The binder covers a largely hydrophobic face of a β-sheet in a DUF190 domain-containing protein from Streptomyces, together with the strand at the sheet's edge. It is a 73-residue minibinder whose first strand pairs with that edge, while its other two strands and second helix rest against nearby side chains.

Target sequence: MSFHTREAVRLTVMLDDTDTWHHKPMCSEIVHRAHRAGLAGASIFHGMEGFGGRQVVHTTRLLSMADDLPVAVVVVDTEEHVEAFLPRLEELGIEGLITVEPVRVVCFGDERAPER

Starting binder sequence: SKKINLDIVIFKPKELDEKEKEELKQKVLEIAKKYNLKIEGPAFQGPNRLFVIMVVDEKDLDKIIEIFAKELS

Backbone model:
């Protein structure tokens, strides 16, 4: 399978699944802002463990996979694009952890998303 | 060896329906289990783009790429 690699920056926004902005899910608003800013895209990860351990949701709720599990919105783009996006993200008053990290990206297949 | 952040991104040429998305996610989880890879996700970005997040030793990067290239063929 064909692939290519590049250097990029990963922006990660750690949220509670129940966080909202103007009565809508905060994770959805971040994704919308990323697309409006022309970023390559954004992904939502539930129960992410790779950032120094799991956020614990206790008891039967964890076993039921309840909606209050931690989520992360992940954007991968150039350093320039991510840095230009940060002010739009800061306007949301996010209290969760925001990180920016260098990342090696390996893409299998054509990188372009289908246009609508 | 030095640890690096690695993002594996799998693009499909067509939009996947929910069954196809689930099949691709399960394929990735099977790869991770088969080769004892620690992953976060997988998670879709839109209808045809699947992300897999890893922290790996830089010396293992070419091996990991080869695993995915082979298993996704």
């Amino acid at each position: 399978m064909s692939f290519h690699t590049r250097e990029a920056v990963r922006l990660t926004v750690m949220l509670d699944d129940t966080d909202t902005w103007h009565h809508k899910p905060m994770c959805s608003e971040i994704v919308h802002r990323a697309h409006r800013a022309g970023l390559a895209g954004a992904s939502i990860f539930h129960g992410m463990e790779g950032f120094g351990g799991r956020q614990v949701v206790h008891t039967t709720r964890l076993l039921s996979m309840a909606d209050d599990l931690p989520v992360a919105v992940v954007v991968v783009d150039t350093e320039e694009h991510v840095e230009a996006f940060l002010p739009r993200l800061e306007e949301l008053g996010i209290e969760g952890l925001i990180t920016v990290e260098p990342v090696r990206v390996v893409c299998f297949g054509d990188e372009r998303a289908p246009e609508r | 060896s030095k640890k690096i952040n690695l993002d594996i991104v799998i693009f499909k040429p067509k939009e996947l329906d929910e069954k196809e998305k689930e099949e691709l996610k399960q394929k990735v989880l099977e790869i991770a289990k088969k080769y004892n890879l620690k992953i976060e996700g997988p998670a879709f970005q839109g209808p045809n783009r699947l992300f897999v997040i890893m922290v790996v030793d830089e010396k293992d990067l070419d091996k990991i790429i080869e695993i995915f290239a082979k298993e996704l063929s």

All structures and changes in binding described here come from computation, not measurement. Each variant mutates the reference, meaning the best binder so far.

## Variant 1: D7N

For D7N, the prediction is that binding holds steady. On the binder's first strand, a salt bridge to target R10 becomes a hydrogen bond, while backbone pairing with target R104 and V106 persists. The charge therefore seems dispensable. The starting design remains the reference.

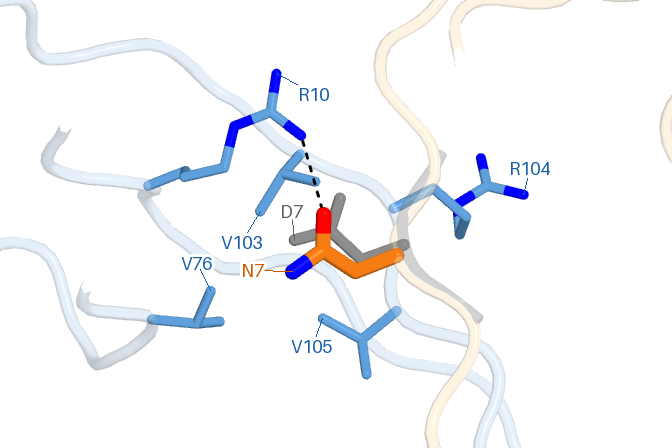
D7N beside target R10 and V103, with the old side chain gray, the new one orange and target residues blue. In every panel, a dashed line is a polar contact in that particular model; a bond that most other predictions lack is treated as absent in the text.

## Variant 2: L6G

Following L6G, the modelled complex shows impaired binding. This first-strand leucine lies against target R104 and V106, whereas glycine only grazes R104. New packing by binder I10 and F51 apparently cannot offset the lost side chain and a more flexible strand, and leucine stays.

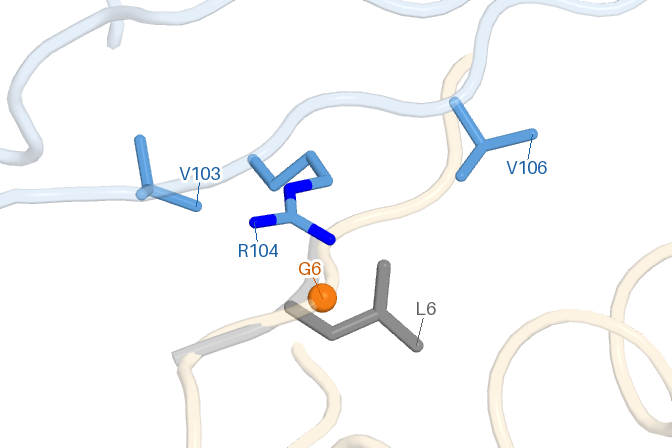
L6G with target V103, R104 and V106.

## Variant 3: N5S, F44L, I65W, L72I

With these four mutations, binding is expected to fall far below that of the reference. Binder N5 ordinarily hydrogen-bonds to target E101 and P102, and binder F44 brushes target S43. From the second helix, I65 meets target F3 and V106, and L72 meets target M1 and F108. The variant cannot be placed reliably on the target, so the cause is unresolved and all four are discarded.

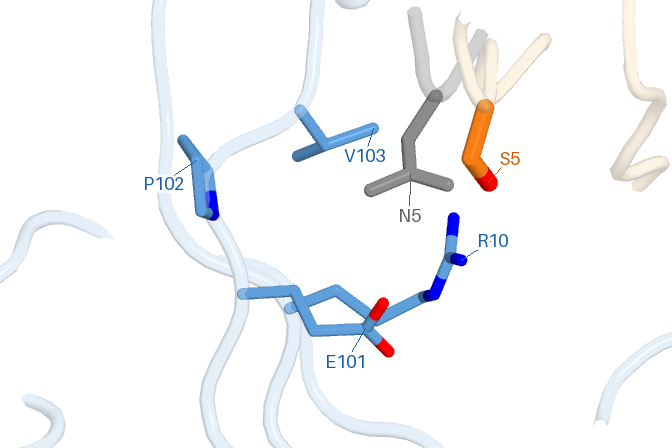
N5S, overlaid on the reference pose, near target R10, E101 and P102.

## Variant 4: F11M

The complex bearing F11M is predicted to be about as tight as the reference. At the end of the first strand, methionine keeps the backbone hydrogen bond to target F108 but exchanges packing against target D110 and E111 for C107. Binder S73 also loses its bond to target M1. The changes appear to balance, and the reference stands.

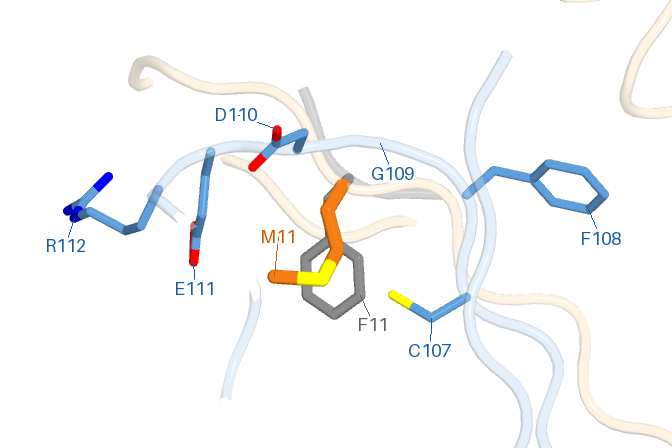
F11M alongside target C107 through R112.

## Variant 5: I8W

Following I8W, predicted binding is greatly reduced. The first-strand isoleucine fits against target V106 and F108, and no dependable arrangement emerges with tryptophan. Its large ring may simply not fit there. Isoleucine is retained.

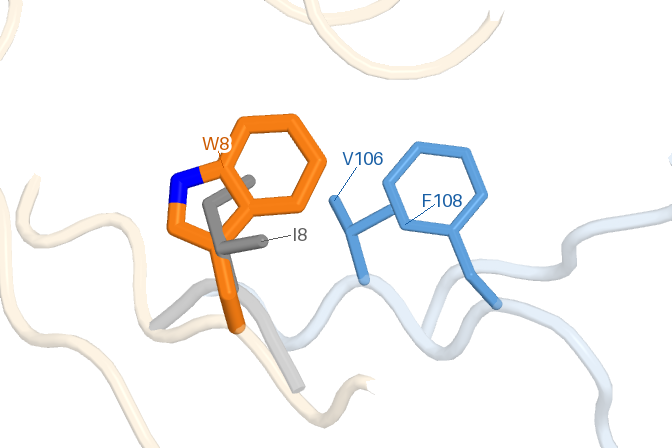
I8W with target V106 and F108.

## Variant 6: I10V

Relative to the reference, computed binding deteriorates with I10V. Both first-strand residues make only glancing contact with target F108, so the contacts do not explain the loss. The mutation is dropped.

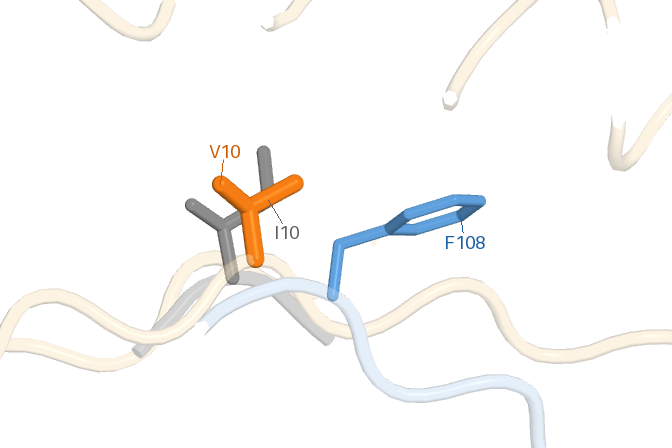
I10V near target F108.

## Variant 7: F11N

For F11N, the prediction is that binding improves. Asparagine preserves the contacts with target F108, D110 and E111, adds a hydrogen bond to the F108 backbone and settles against target G109. Binder loop residues P13, K14 and E15 also engage target E115. A small amide probably suits this exposed backbone better than phenylalanine or methionine, neither of which offers a side-chain donor. This variant becomes the reference.

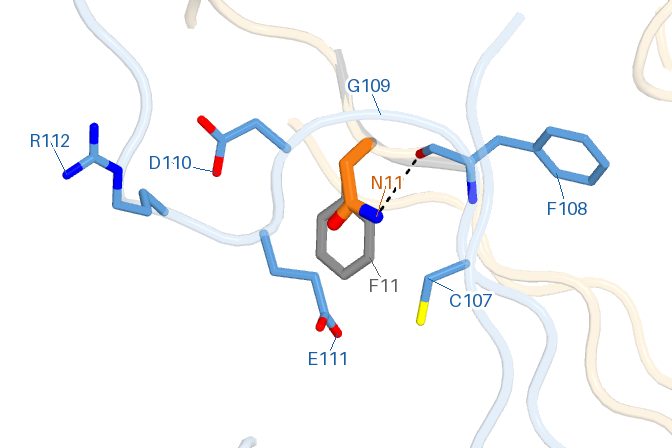
F11N beside target F108, G109, D110 and E111.

## Variant 8: D7A, V9I, P42A, R49K

Following these mutations, the modelled complex shows improved binding. On the first strand, I9 reaches target V105 as well as C107, extending the hydrophobic contact. Binder A7 keeps its backbone pairing but gives up the salt bridge to target R10, which instead bonds with binder N5 and E40. Binder A42 skims target F45, and K49 has no lasting contact where arginine had only faint ones.

Better packing and new partners for target R10 plausibly outweigh the losses, which include binder I8 against target V106, although no mutation can be credited alone. All four enter the reference.

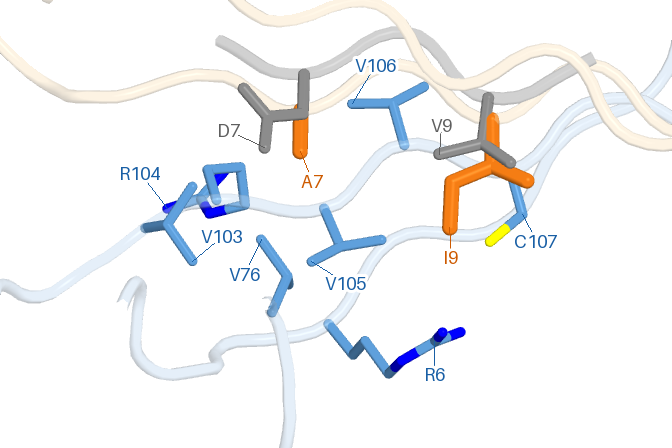
D7A and V9I along target V103 through C107.

## Variant 9: A7D, E15D, A42E, F51L

With this combination, binding is expected to decrease. The binder shifts, and its restored D7 reclaims target R10 as its N5 and E40 lose their bonds to it. Binder D15 trades contacts with target P114 through R116 for a salt bridge to R112. Binder L51 adds packing against target F45, which binder E42 hardly reaches. The new salt bridges seem not to repay what is displaced, and the reference is kept.

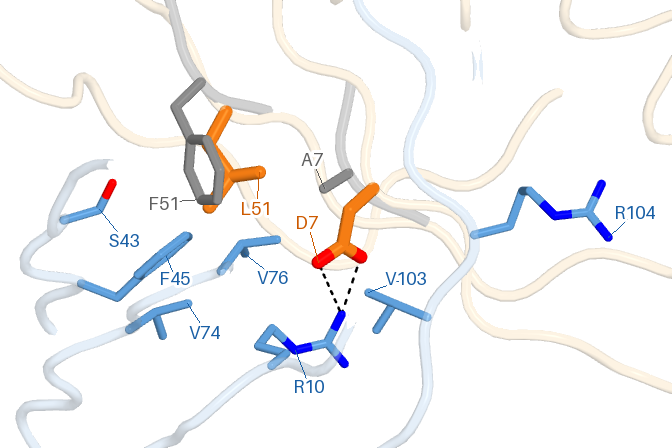
A7D and F51L with target R10, F45 and V76.

## Variant 10: L6E, L37F, F68L, A69G

The complex bearing these mutations is predicted to be far looser, and its geometry is uncertain. In the reference, binder L6 covers target V106, binder F68 and A69 cover target F108, and binder L37 has no stable contact. Adding charge and trimming side chains around this hydrophobic patch could both be costly. None is carried forward.

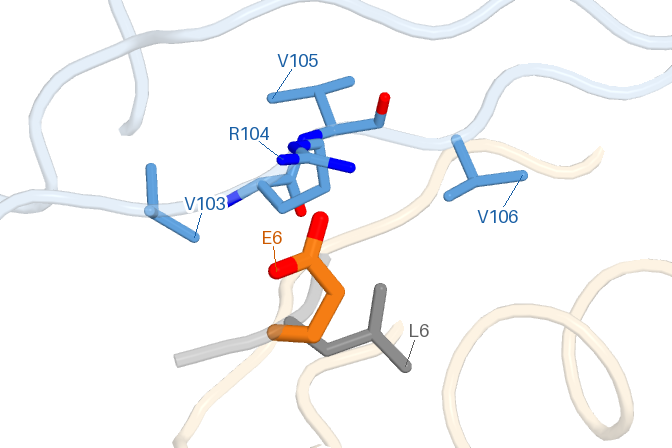
L6E, overlaid on the reference pose, near target R104 and V106.

## Variant 11: I9V, L29W, K33R, N48G

Following this set, predicted binding is reduced. Binder V9 no longer reaches target V105, and G48 loses the loop contact with target P114. The two first-helix positions make no sustained target contact before or after. The result is consistent with a preference for isoleucine at position 9 without isolating it, and the reference stays.

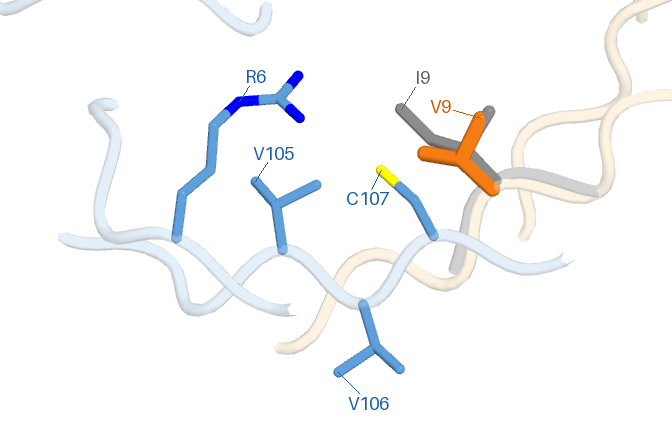
I9V beside target V105 and C107.

## Variant 12: I8V, I9R, F68W, A69V

Relative to the reference, computed binding deteriorates sharply with these mutations. Binder V8, W68 and V69 still touch target F108, but binder R9 loses target V105 and brings a positive charge close to target R6. The binder moves, and its N11 loses the extra hydrogen bond to target F108. Repulsion and altered packing may both contribute. The set is discarded.

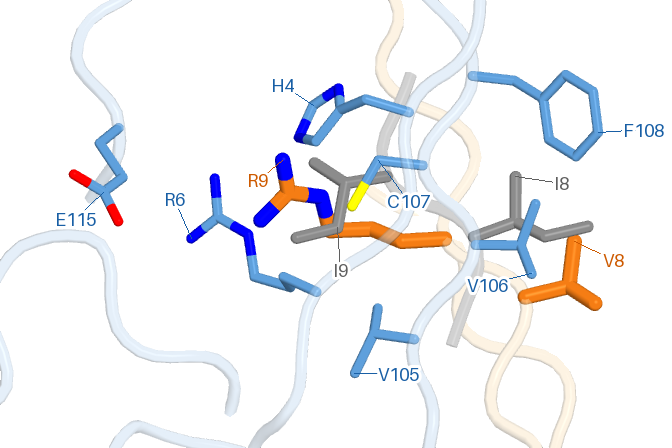
I9R and I8V with target R6, V105 and F108.

## Variant 13: Q45F

For Q45F, the prediction is that binding weakens. This loop glutamine rests on target G41 and hydrogen-bonds to target S43. Phenylalanine spreads across target A40, G41 and A42 but cannot form that bond, and binder F51 loses contact with target V76. Broader packing seems a poor exchange here, so glutamine stays.

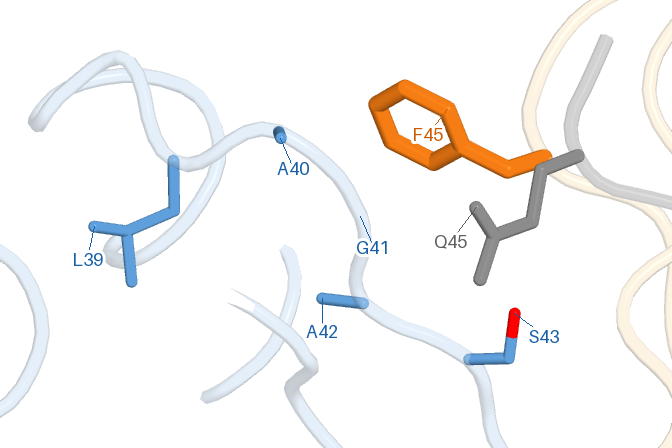
Q45F against target A40 through S43.

## Variant 14: Q45P

Following Q45P, the modelled complex shows impaired binding. Proline only brushes target A42 and S43, and binder E15 loses its backbone bond to target E115. Both replacements at position 45 remove the hydrogen bond to target S43, which suggests that it matters. The reference is unchanged.

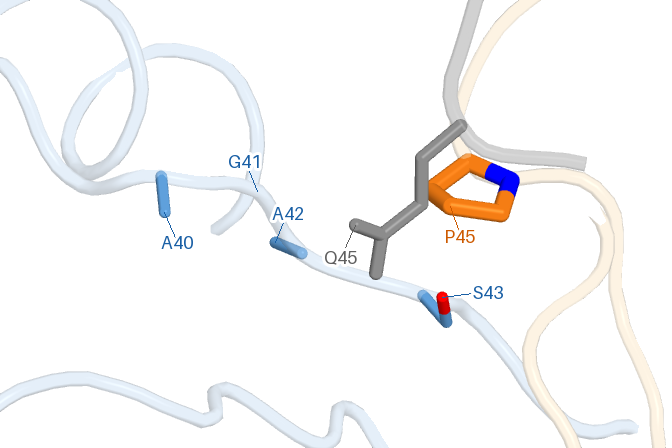
Q45P near target G41, A42 and S43.

## Variant 15: P13M, K33Y, A43K, L61Q

With these mutations, binding is expected to decline. On the second strand, K43 touches target S43 in addition to F45. Binder Q61 adds a hydrogen bond to target R104, and binder Y33 stays unengaged. However, binder positions 13 and 15 lose their backbone bonds to target E115, and binder Q45 loses its bond to target S43. These losses may outweigh the gains, and the set is dropped.

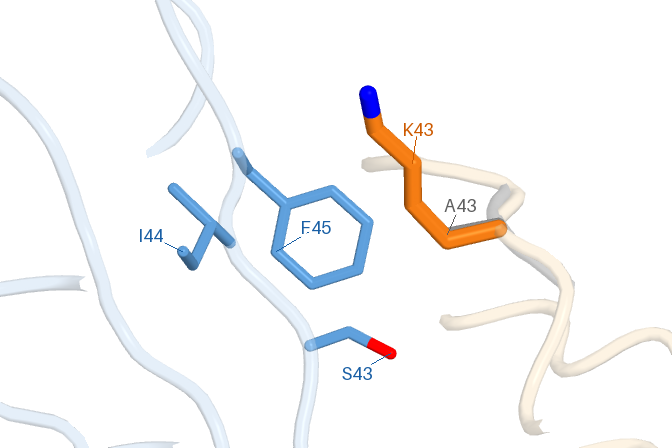
A43K beside target S43, I44 and F45.

## Variant 16: L6Y, N11E, F68Y, A69L

The complex bearing this set is predicted to be much looser, with no trustworthy placement of the binder. Larger residues at binder positions 6, 68 and 69 might crowd target V106 and F108, while binder E11 would replace a hydrogen-bond donor with an acid near target D110 and E111. These explanations cannot be separated, and the reference stands.

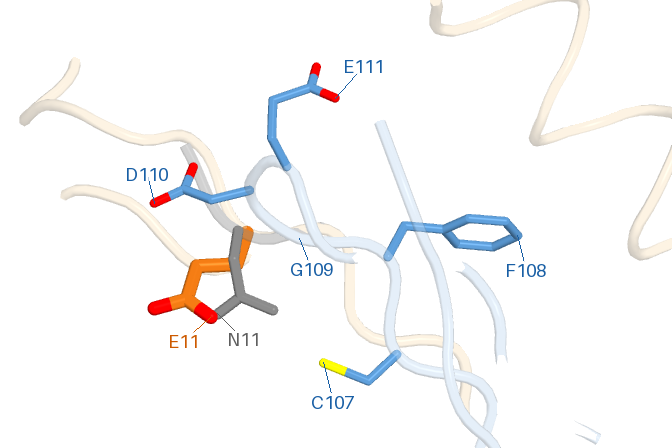
N11E with target F108, D110 and E111.

## What the predictions favor

The best design is variant 8, which carries D7A, V9I, F11N, P42A and R49K. It is predicted to bind far better than the starting design, through a confidently modelled interface.

Final binder sequence: SKKINLAIIINKPKELDEKEKEELKQKVLEIAKKYNLKIEGAAFQGPNKLFVIMVVDEKDLDKIIEIFAKELS

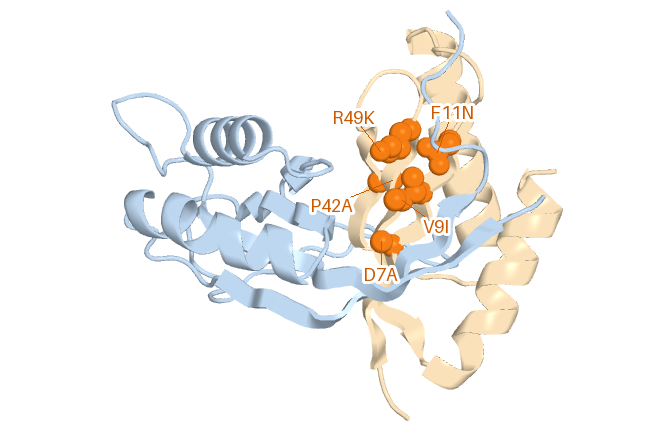
The final complex, with the target pale blue, the binder pale orange and side chains that differ from the start as orange spheres.

The predictions favor a first strand that pairs with target R104, V106 and F108 and presents medium-sized aliphatic side chains: L6, I8, I9 and, for less clear reasons, I10. Binder I65, F68, A69 and L72 complete the hydrophobic cover around target V106 and F108, while binder A43, F51 and I53 lie on the sheet face. These helix and sheet positions were changed only in groups or not at all, so their individual preferences are less certain.

Amides are favored at binder position 11, facing the target F108 backbone, and at position 45, facing target S43. Position 7 needs no acid, as binder N5 and E40 can serve target R10. The predictions argue against glycine at binder position 6, tryptophan at 8, valine at 10 and nonpolar replacements at 45. More tentatively, they disfavor positive charge near target R6, negative charge near target D110 and E111, and changes that detach the binder's loop from target E115.